The binder covers a loop-rich surface of a bacterial nitronate monooxygenase domain-containing protein. Loops bearing prolines and aromatic rings make up much of the site, alongside a stretch of strand where a leucine lies among charged side chains. All structures and binding outcomes here are computed estimates, and none has been measured.

Target sequence: MLETAFTRLVGLTLPLQLAGMGSILSPELAAVVSEAGGLGQITFAGLPVDVARQRLDRLRALTARPFGVNLLIPYFDEEIFKLAAKKARVIDFFWGDPDPALVSRVHAAGALASWQVGSAAEADFIIAQGIEAGGHIRGGLGLLPLLSQVLDRVSVPVLAAGGIGSARSVAAVLAAGAAGVRVGTRFIAAQESNAHPDYVRALIAARAEDSVRTERFGVDCPLCPATKGVLRSAIDAAEGFDGEFVAEIELDGERRQVRRFQGTPPFKGFTGRIDAMAQYAGQSVGDVTRVQPAAEIVAELFAGVATPTRSSEPVSASA

Starting binder, 64 residues: DEDKEFIEKSVERILKEKGKEKINIKDYAELFQLFKKKFKTRAANFDFKVLANEYLSSRGLFER

Predicted structure:
Amino acid sequence: MLETAFTRLVGLTLPLQLAGMGSILSPELAAVVSEAGGLGQITFAGLPVDVARQRLDRLRALTARPFGVNLLIPYFDEEIFKLAAKKARVIDFFWGDPDPALVSRVHAAGALASWQVGSAAEADFIIAQGIEAGGHIRGGLGLLPLLSQVLDRVSVPVLAAGGIGSARSVAAVLAAGAAGVRVGTRFIAAQESNAHPDYVRALIAARAEDSVRTERFGVDCPLCPATKGVLRSAIDAAEGFDGEFVAEIELDGERRQVRRFQGTPPFKGFTGRIDAMAQYAGQSVGDVTRVQPAAEIVAELFAGVATPTRSSEPVSASA
Amino acid sequence: DEDKEFIEKSVERILKEKGKEKINIKDYAELFQLFKKKFKTRAANFDFKVLANEYLSSRGLFER
């Protein structure tokens, strides 16, 4: 148990939020993270409401503990929002700036709102995402200078995100005043992850310096131009690919193709050149050394963390 | 084809109704909602991401 303002706010035993990672997330991964004491998360971006309901029901069957739902603003779906707000402890928004009207709607449903931001705004807690992150990155600053700036400007709990994949990095950002951590890349290789096995193998083989900042993988992307943290090998494979479509998947009985440099990450069910798809990875990829249960990942991240510095000074009390 | 034409007409309607020349992120979310309602499959949702961005980018209609 590691108490911070974030854990007290949400009702957690560990100051961890699982990152929004689209279809890489699964009900099983979210449930294991929540059962381990963190905030497991799931997303329904792009899913029909009936499929989203099935996934939410599965998640609730696996855990009675708090979880969050990640919602992408450009793909906002009113029916999905209403469904998520009834069941989730946290509605976690990505892209755009916090919208007070939308936050008020989250509160009216009895949930909390989080937002990944580069500036002060109204949410129940804020995620400061450094350039070290995998996936889409909102700003150009390294995590530590960004975290310092955000902490000076807001009074709500602030989570640190980007490049966090070890007990040392967790301890460092807590000492810098973060109320917790948001972790993505390290969980892609969890047993419970929906990531394609070839993608997981590429992460395990990669070093931290193999995660590069790029504007590639932005074909027809509404977030772009945006910096993304991606494996260098994926850029090289896509650049060397001779053709328009690198991979395909069957969705609802229909075959769909992934264009070269399209931003779809490789999840289970894809076939073709998985190595040429958008293999998002943060600089914590160097900490991804094997497939392991998500509960082990959580335990490793918090091994050796003594006391949070910003949000409380408790002697850790288990039991 | 039908999904591309739907996007084009929906964008034109949104811009006219709101008196705007460009689609911002909120308008984009509205367009997505309309597309999902019309084409109720996971494949349709997949297609939206490619078709909408291709249309908006090629016409300079997206205000990011």

The binder presents its second and third helices and its tail to the target. Each variant is made from, and compared with, the current lead, which at first is the starting design.

The binder's Arg42, in the third helix, rests against target Leu47, Leu251 and Asp252, with a backbone hydrogen bond to Asp252. Its Lys49 lies against target Tyr75. Should arginine 42 to threonine with lysine 49 to phenylalanine be considered a predicted gain-of-binding variant?

No, it loses a great deal of predicted binding. The variant has no reliable placement on the target, so its contacts cannot be read, and neither substitution can be blamed individually.

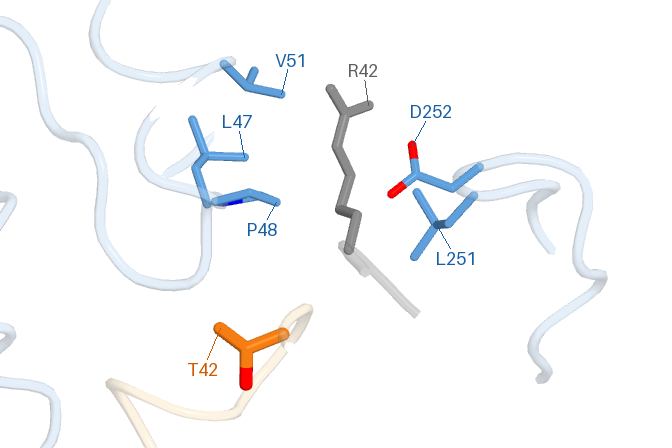
Arginine 42 to threonine, overlaid on the starting pose near target Leu47, Pro48, Leu251 and Asp252, with the old side chain gray, the new one orange and target residues blue. Throughout, dashed lines are the polar contacts of just the one model drawn; the description keeps to bonds found in a majority of the models.

The binder's Asn53, also in the third helix, touches target Asp220 and Cys221 and hydrogen-bonds to the Asp220 backbone. Claim: the asparagine 53 to methionine variant and the current lead are predicted to bind about equally. True or false?

False; the variant is predicted to bind far worse, and no convincing pose emerges. Methionine's side chain cannot replace the amide's hydrogen bond, which may be a needed hold on this loop in the starting design.

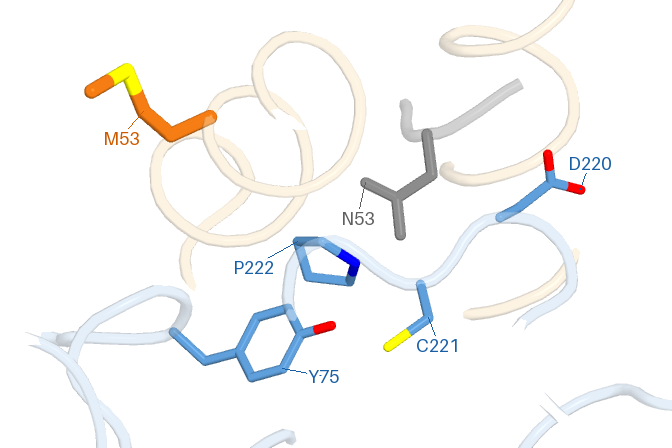
Asparagine 53 to methionine, overlaid on the starting pose near target Asp220, Cys221 and Pro222.

In the binder's tail, Arg64 touches target Cys224 and hydrogen-bonds to the backbones of Pro222 and Cys224, on the same loop that Asn53 holds. Does asparagine 53 to serine with arginine 64 to asparagine improve modelled recognition of the target?

No, modelled recognition worsens sharply, and the binder's position becomes uncertain. Both replacements are polar but shorter, so they may fall short of the loop's backbone. Their separate effects are unknown.

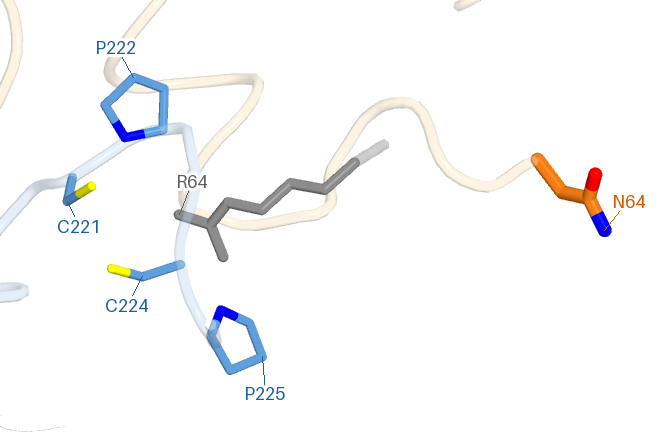
Arginine 64 to asparagine, overlaid on the starting pose near target Cys221, Pro222, Cys224 and Pro225.

What's the likely effect of lysine 49 to glutamine alone, at the binder position that leans on target Tyr75?

Likely a large loss in predicted binding, again without a dependable pose. Lysine can lay its hydrocarbon stem along an aromatic ring and offers a positive tip, and either feature may matter. Glutamine is shorter and neutral, and the phenylalanine tried earlier also lacks the charge. The starting design remains the current lead.

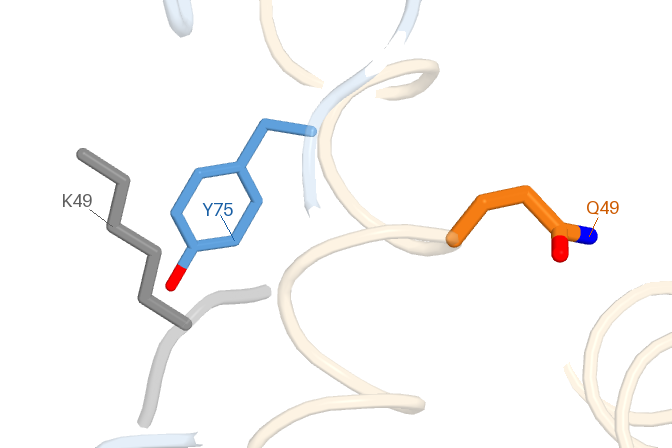
Lysine 49 to glutamine, overlaid on the starting pose beside target Tyr75.

Neither the binder's Ile23, in a loop, nor its Ser57, in the third helix, makes steady contact with the target. Judge the variant combining isoleucine 23 to methionine and serine 57 to arginine: does predicted binding drop?

No, it climbs greatly, and this variant becomes the current lead. Met23 still has no steady partner, but Arg57 hydrogen-bonds to the backbones of target Gly218 and Cys221. The binder's Val50 also comes to rest on target Arg259 and Gln262, while its Arg42 loses the bond to Asp252 and its Phe48 leaves Tyr75. Arginine's reach and multiple hydrogen-bond donors suit exposed backbone carbonyls, making it the more plausible cause, although neither substitution is tested alone.

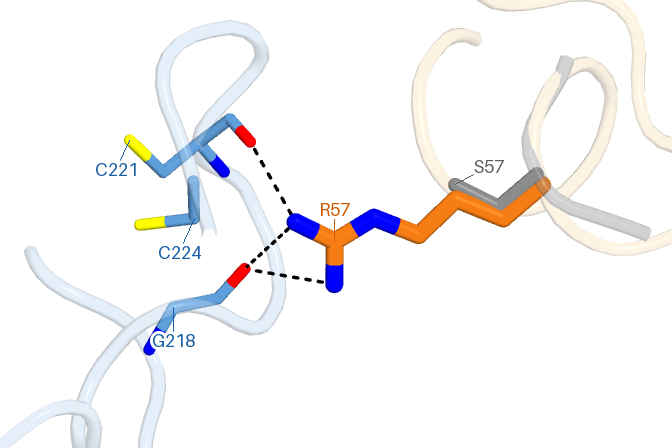
Serine 57 to arginine, with target Gly218, Cys221 and Cys224.

The binder's Phe46, in the third helix, sits against target Leu251 and Arg256. Should phenylalanine 46 to lysine be considered a predicted gain-of-binding variant?

No, predicted binding falls steeply, and no trustworthy complex is found. The substitution probably removes a broad nonpolar contact with the leucine while bringing a positive charge near the arginine.

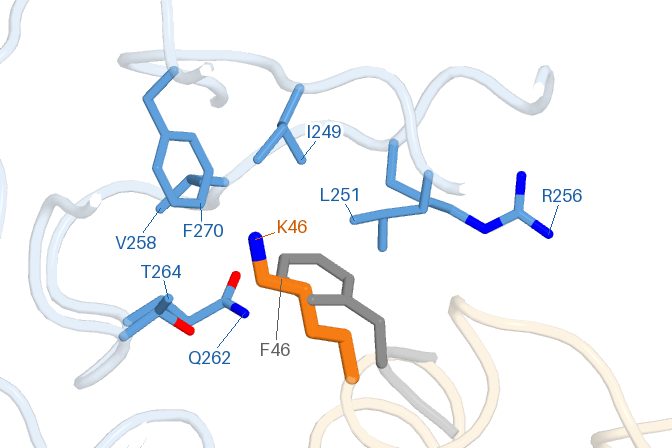
Phenylalanine 46 to lysine, overlaid on the lead's pose near target Leu251, Arg256 and Val258.

In the current lead, the binder's Asn53 touches target Asp220 and hydrogen-bonds to the Val219 backbone. Claim: with Met23 and Arg57 present, asparagine 53 to methionine leaves predicted binding about equal. True or false?

False; the variant is predicted to bind better and becomes the current lead. Met53 lies along target Asp220, Cys221 and Pro222. The binder's Arg57 picks up the bond to the Val219 backbone, and its Arg64 gains one to the Pro225 backbone. This same substitution fares very poorly in the starting design. A reasonable inference is that once Arg57 supplies the loop's hydrogen bonds, position 53 is free to provide nonpolar packing.

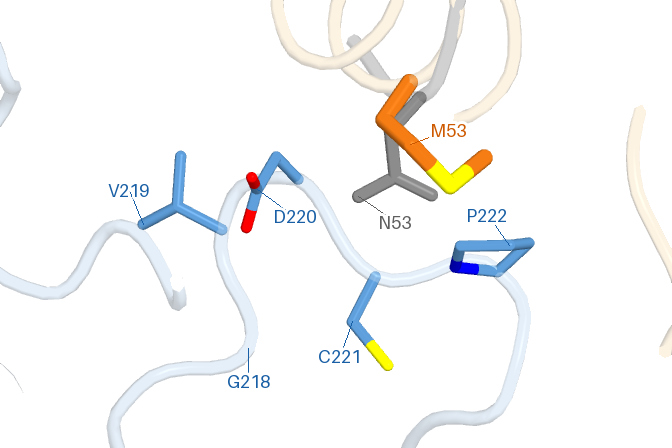
Asparagine 53 to methionine, with the target loop from Gly218 to Pro222.

The binder's Ala43, early in the third helix, nestles against target Glu254 and Arg256, with a backbone hydrogen bond to Arg256. Does alanine 43 to aspartate confer improved recognition in the model?

No, modelled recognition worsens, and the substitution is dropped. Asp43 only grazes target Gly46, Leu47, Pro48 and Leu251. The binder's Ala44 gains a hold on Gly46, but its Gln33 loses Asp77 and Glu78. A larger side chain may not fit where alanine sits, and its negative charge may be unwelcome near Glu254.

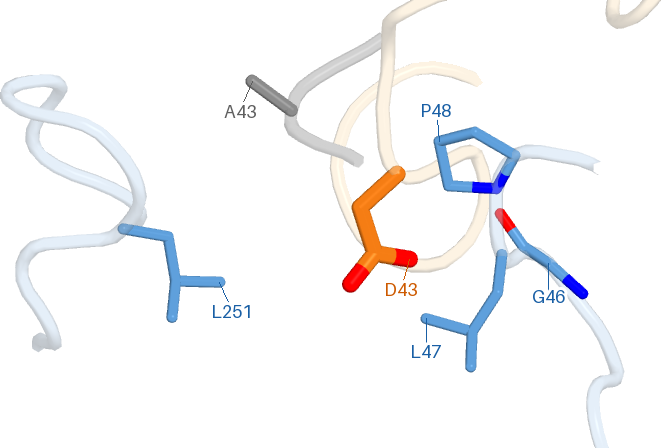
Alanine 43 to aspartate, with the old binder overlaid on the new pose near target Gly46, Leu47, Pro48 and Leu251.

The binder's Arg42 now touches target Pro48 and Leu251, close to the like charge of target Arg55. What's the likely effect of arginine 42 to serine?

Likely no real change in predicted binding, so the lead keeps arginine. The backbones of Ser42 and Ala43 hydrogen-bond to target Asp252, and Ala43 reaches Leu251. These contacts and the relief of charge repulsion may offset the arginine's lost packing.

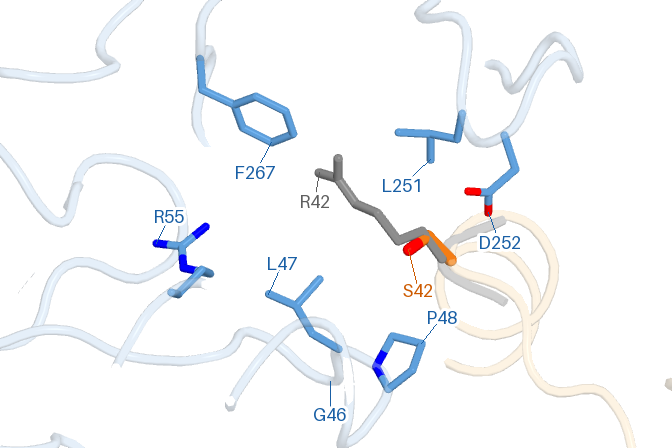
Arginine 42 to serine, with target Pro48, Arg55, Leu251 and Asp252.

Thr41, in the binder loop before the third helix, only brushes target Pro48. Judge the threonine 41 to serine variant: does predicted binding drop?

No, it holds steady, and the lead is unchanged. Ser41 skims target Pro48 and Glu254. Threonine's extra methyl group apparently contributes little at this edge of the interface.

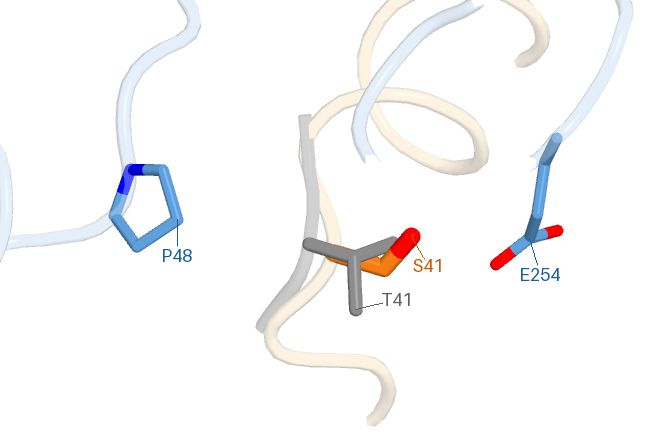
Threonine 41 to serine, with target Pro48 and Glu254.

Should alanine 43 to methionine, at the binder position tucked against target Glu254 and Arg256, be considered a predicted gain-of-binding variant?

No, it loses predicted binding, and alanine stays. Met43 gives up those contacts for target Leu251, which the binder's Arg42 and Phe46 no longer touch. The binder's Asn45 also loses its bond to Gly46. New contacts, including a salt bridge from binder Lys49 to target Asp220, evidently do not compensate. Since both an acidic and a nonpolar replacement shift the interface, size is the likely shared problem.

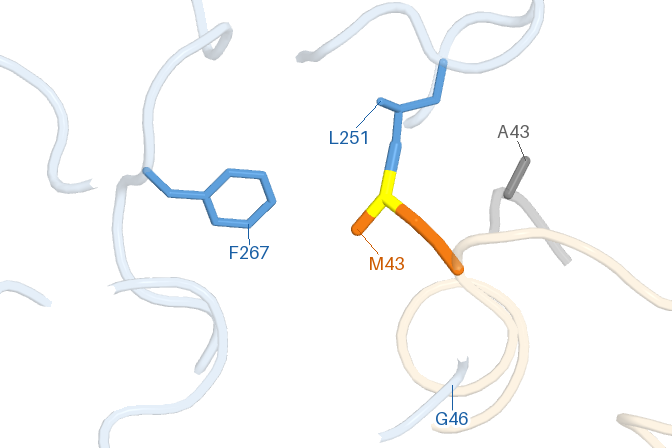
Alanine 43 to methionine, with the old binder overlaid on the new pose near target Gly46, Leu251 and Phe267.

The binder's Lys26, in the second helix, has no steady target partner in the current lead. Claim: the lysine 26 to tyrosine variant and the lead are predicted to bind about equally. True or false?

True, about equally, and lysine is kept. Tyr26 does settle against target Ile73, but the binder's Ile25 already touches that residue, so the ring may add little.

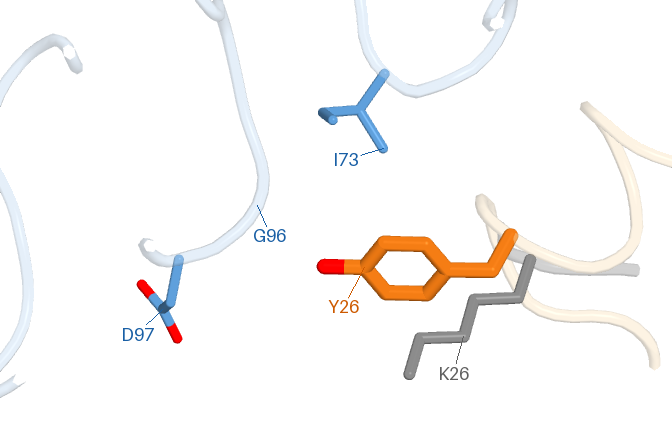
Lysine 26 to tyrosine, with target Ile73, Gly96 and Asp97.

Phe62, in the binder's tail, rests on target Pro222. Does phenylalanine 62 to lysine improve modelled recognition?

No; modelled recognition is essentially unaffected, and the lead stands. Lys62 keeps the Pro222 contact and hydrogen-bonds to the target's Cys224 backbone, while the binder's Arg64 loses its bond to Pro225. The gain and loss may cancel.

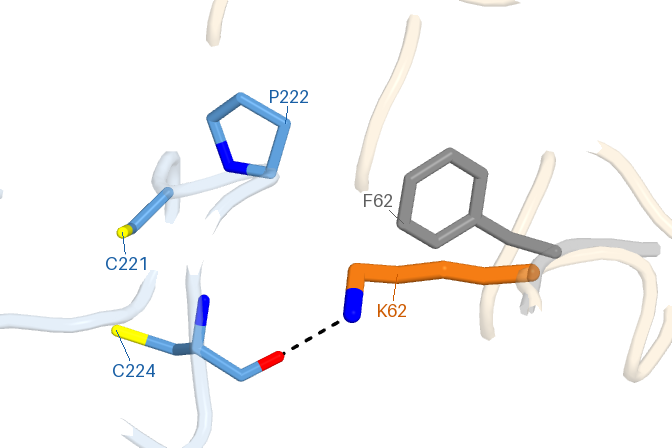
Phenylalanine 62 to lysine, with target Cys221, Pro222 and Cys224.

What's the likely effect of combining lysine 26 to tyrosine with threonine 41 to serine, where the binder's lysine has no steady contact and its threonine just grazes target Pro48?

Likely no real change in predicted binding, and the pair is not kept. Tyr26 again meets target Ile73, and Ser41 lightly touches Pro48 and Glu254. The two seem to act independently, each as neutral as before.

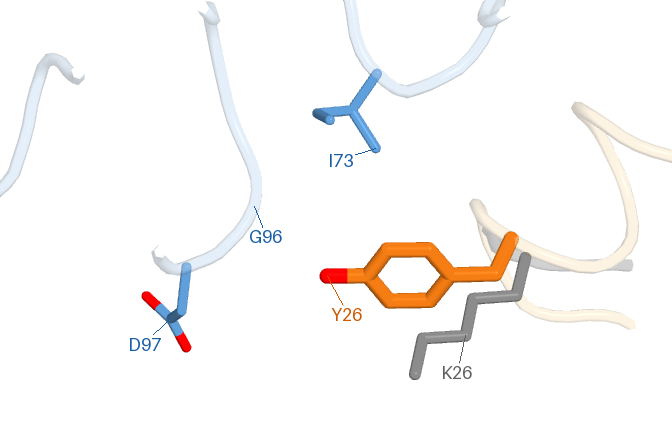
Lysine 26 to tyrosine, with target Ile73, Gly96 and Asp97.

The best design overall carries isoleucine 23 to methionine, asparagine 53 to methionine and serine 57 to arginine. It is predicted to bind far better than the start, with a confidently modelled interface.

Final binder: DEDKEFIEKSVERILKEKGKEKMNIKDYAELFQLFKKKFKTRAANFDFKVLAMEYLRSRGLFER

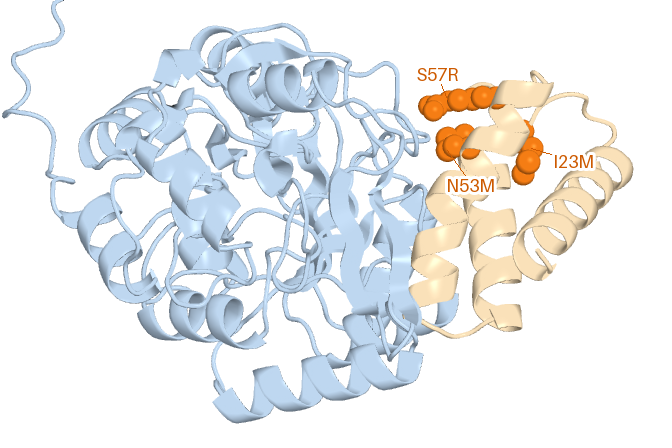
The whole final complex, with the target pale blue, the binder pale orange and side chains that differ from the start as orange spheres.

The predictions favor a binder that grips the target loop from Gly218 to Pro225 with long hydrogen-bond donors, as Arg57 and Arg64 do, and packs methionine at position 53 against it. Along the target's strand, they favor an aromatic ring at binder position 46 and a small residue at 43, with Asp47 and Glu54 pairing with target Arg256 and Arg259. Lysine is preferred at 49, beside target Tyr75 and Asp220. The second helix supplies contacts that no variant substitutes: Ile25, Tyr28, Ala29 and Phe32 cover target Ile73 to Tyr75, and Lys36 forms a salt bridge with Asp77.

Binder positions 26, 41, 42 and 62 tolerate the changes tried on the final design, without predicted gain. The predictions disfavor enlarging Ala43, putting a positive charge at 46, neutralizing Lys49, or giving up the hydrogen bond at 53 before another residue is there to hold that loop.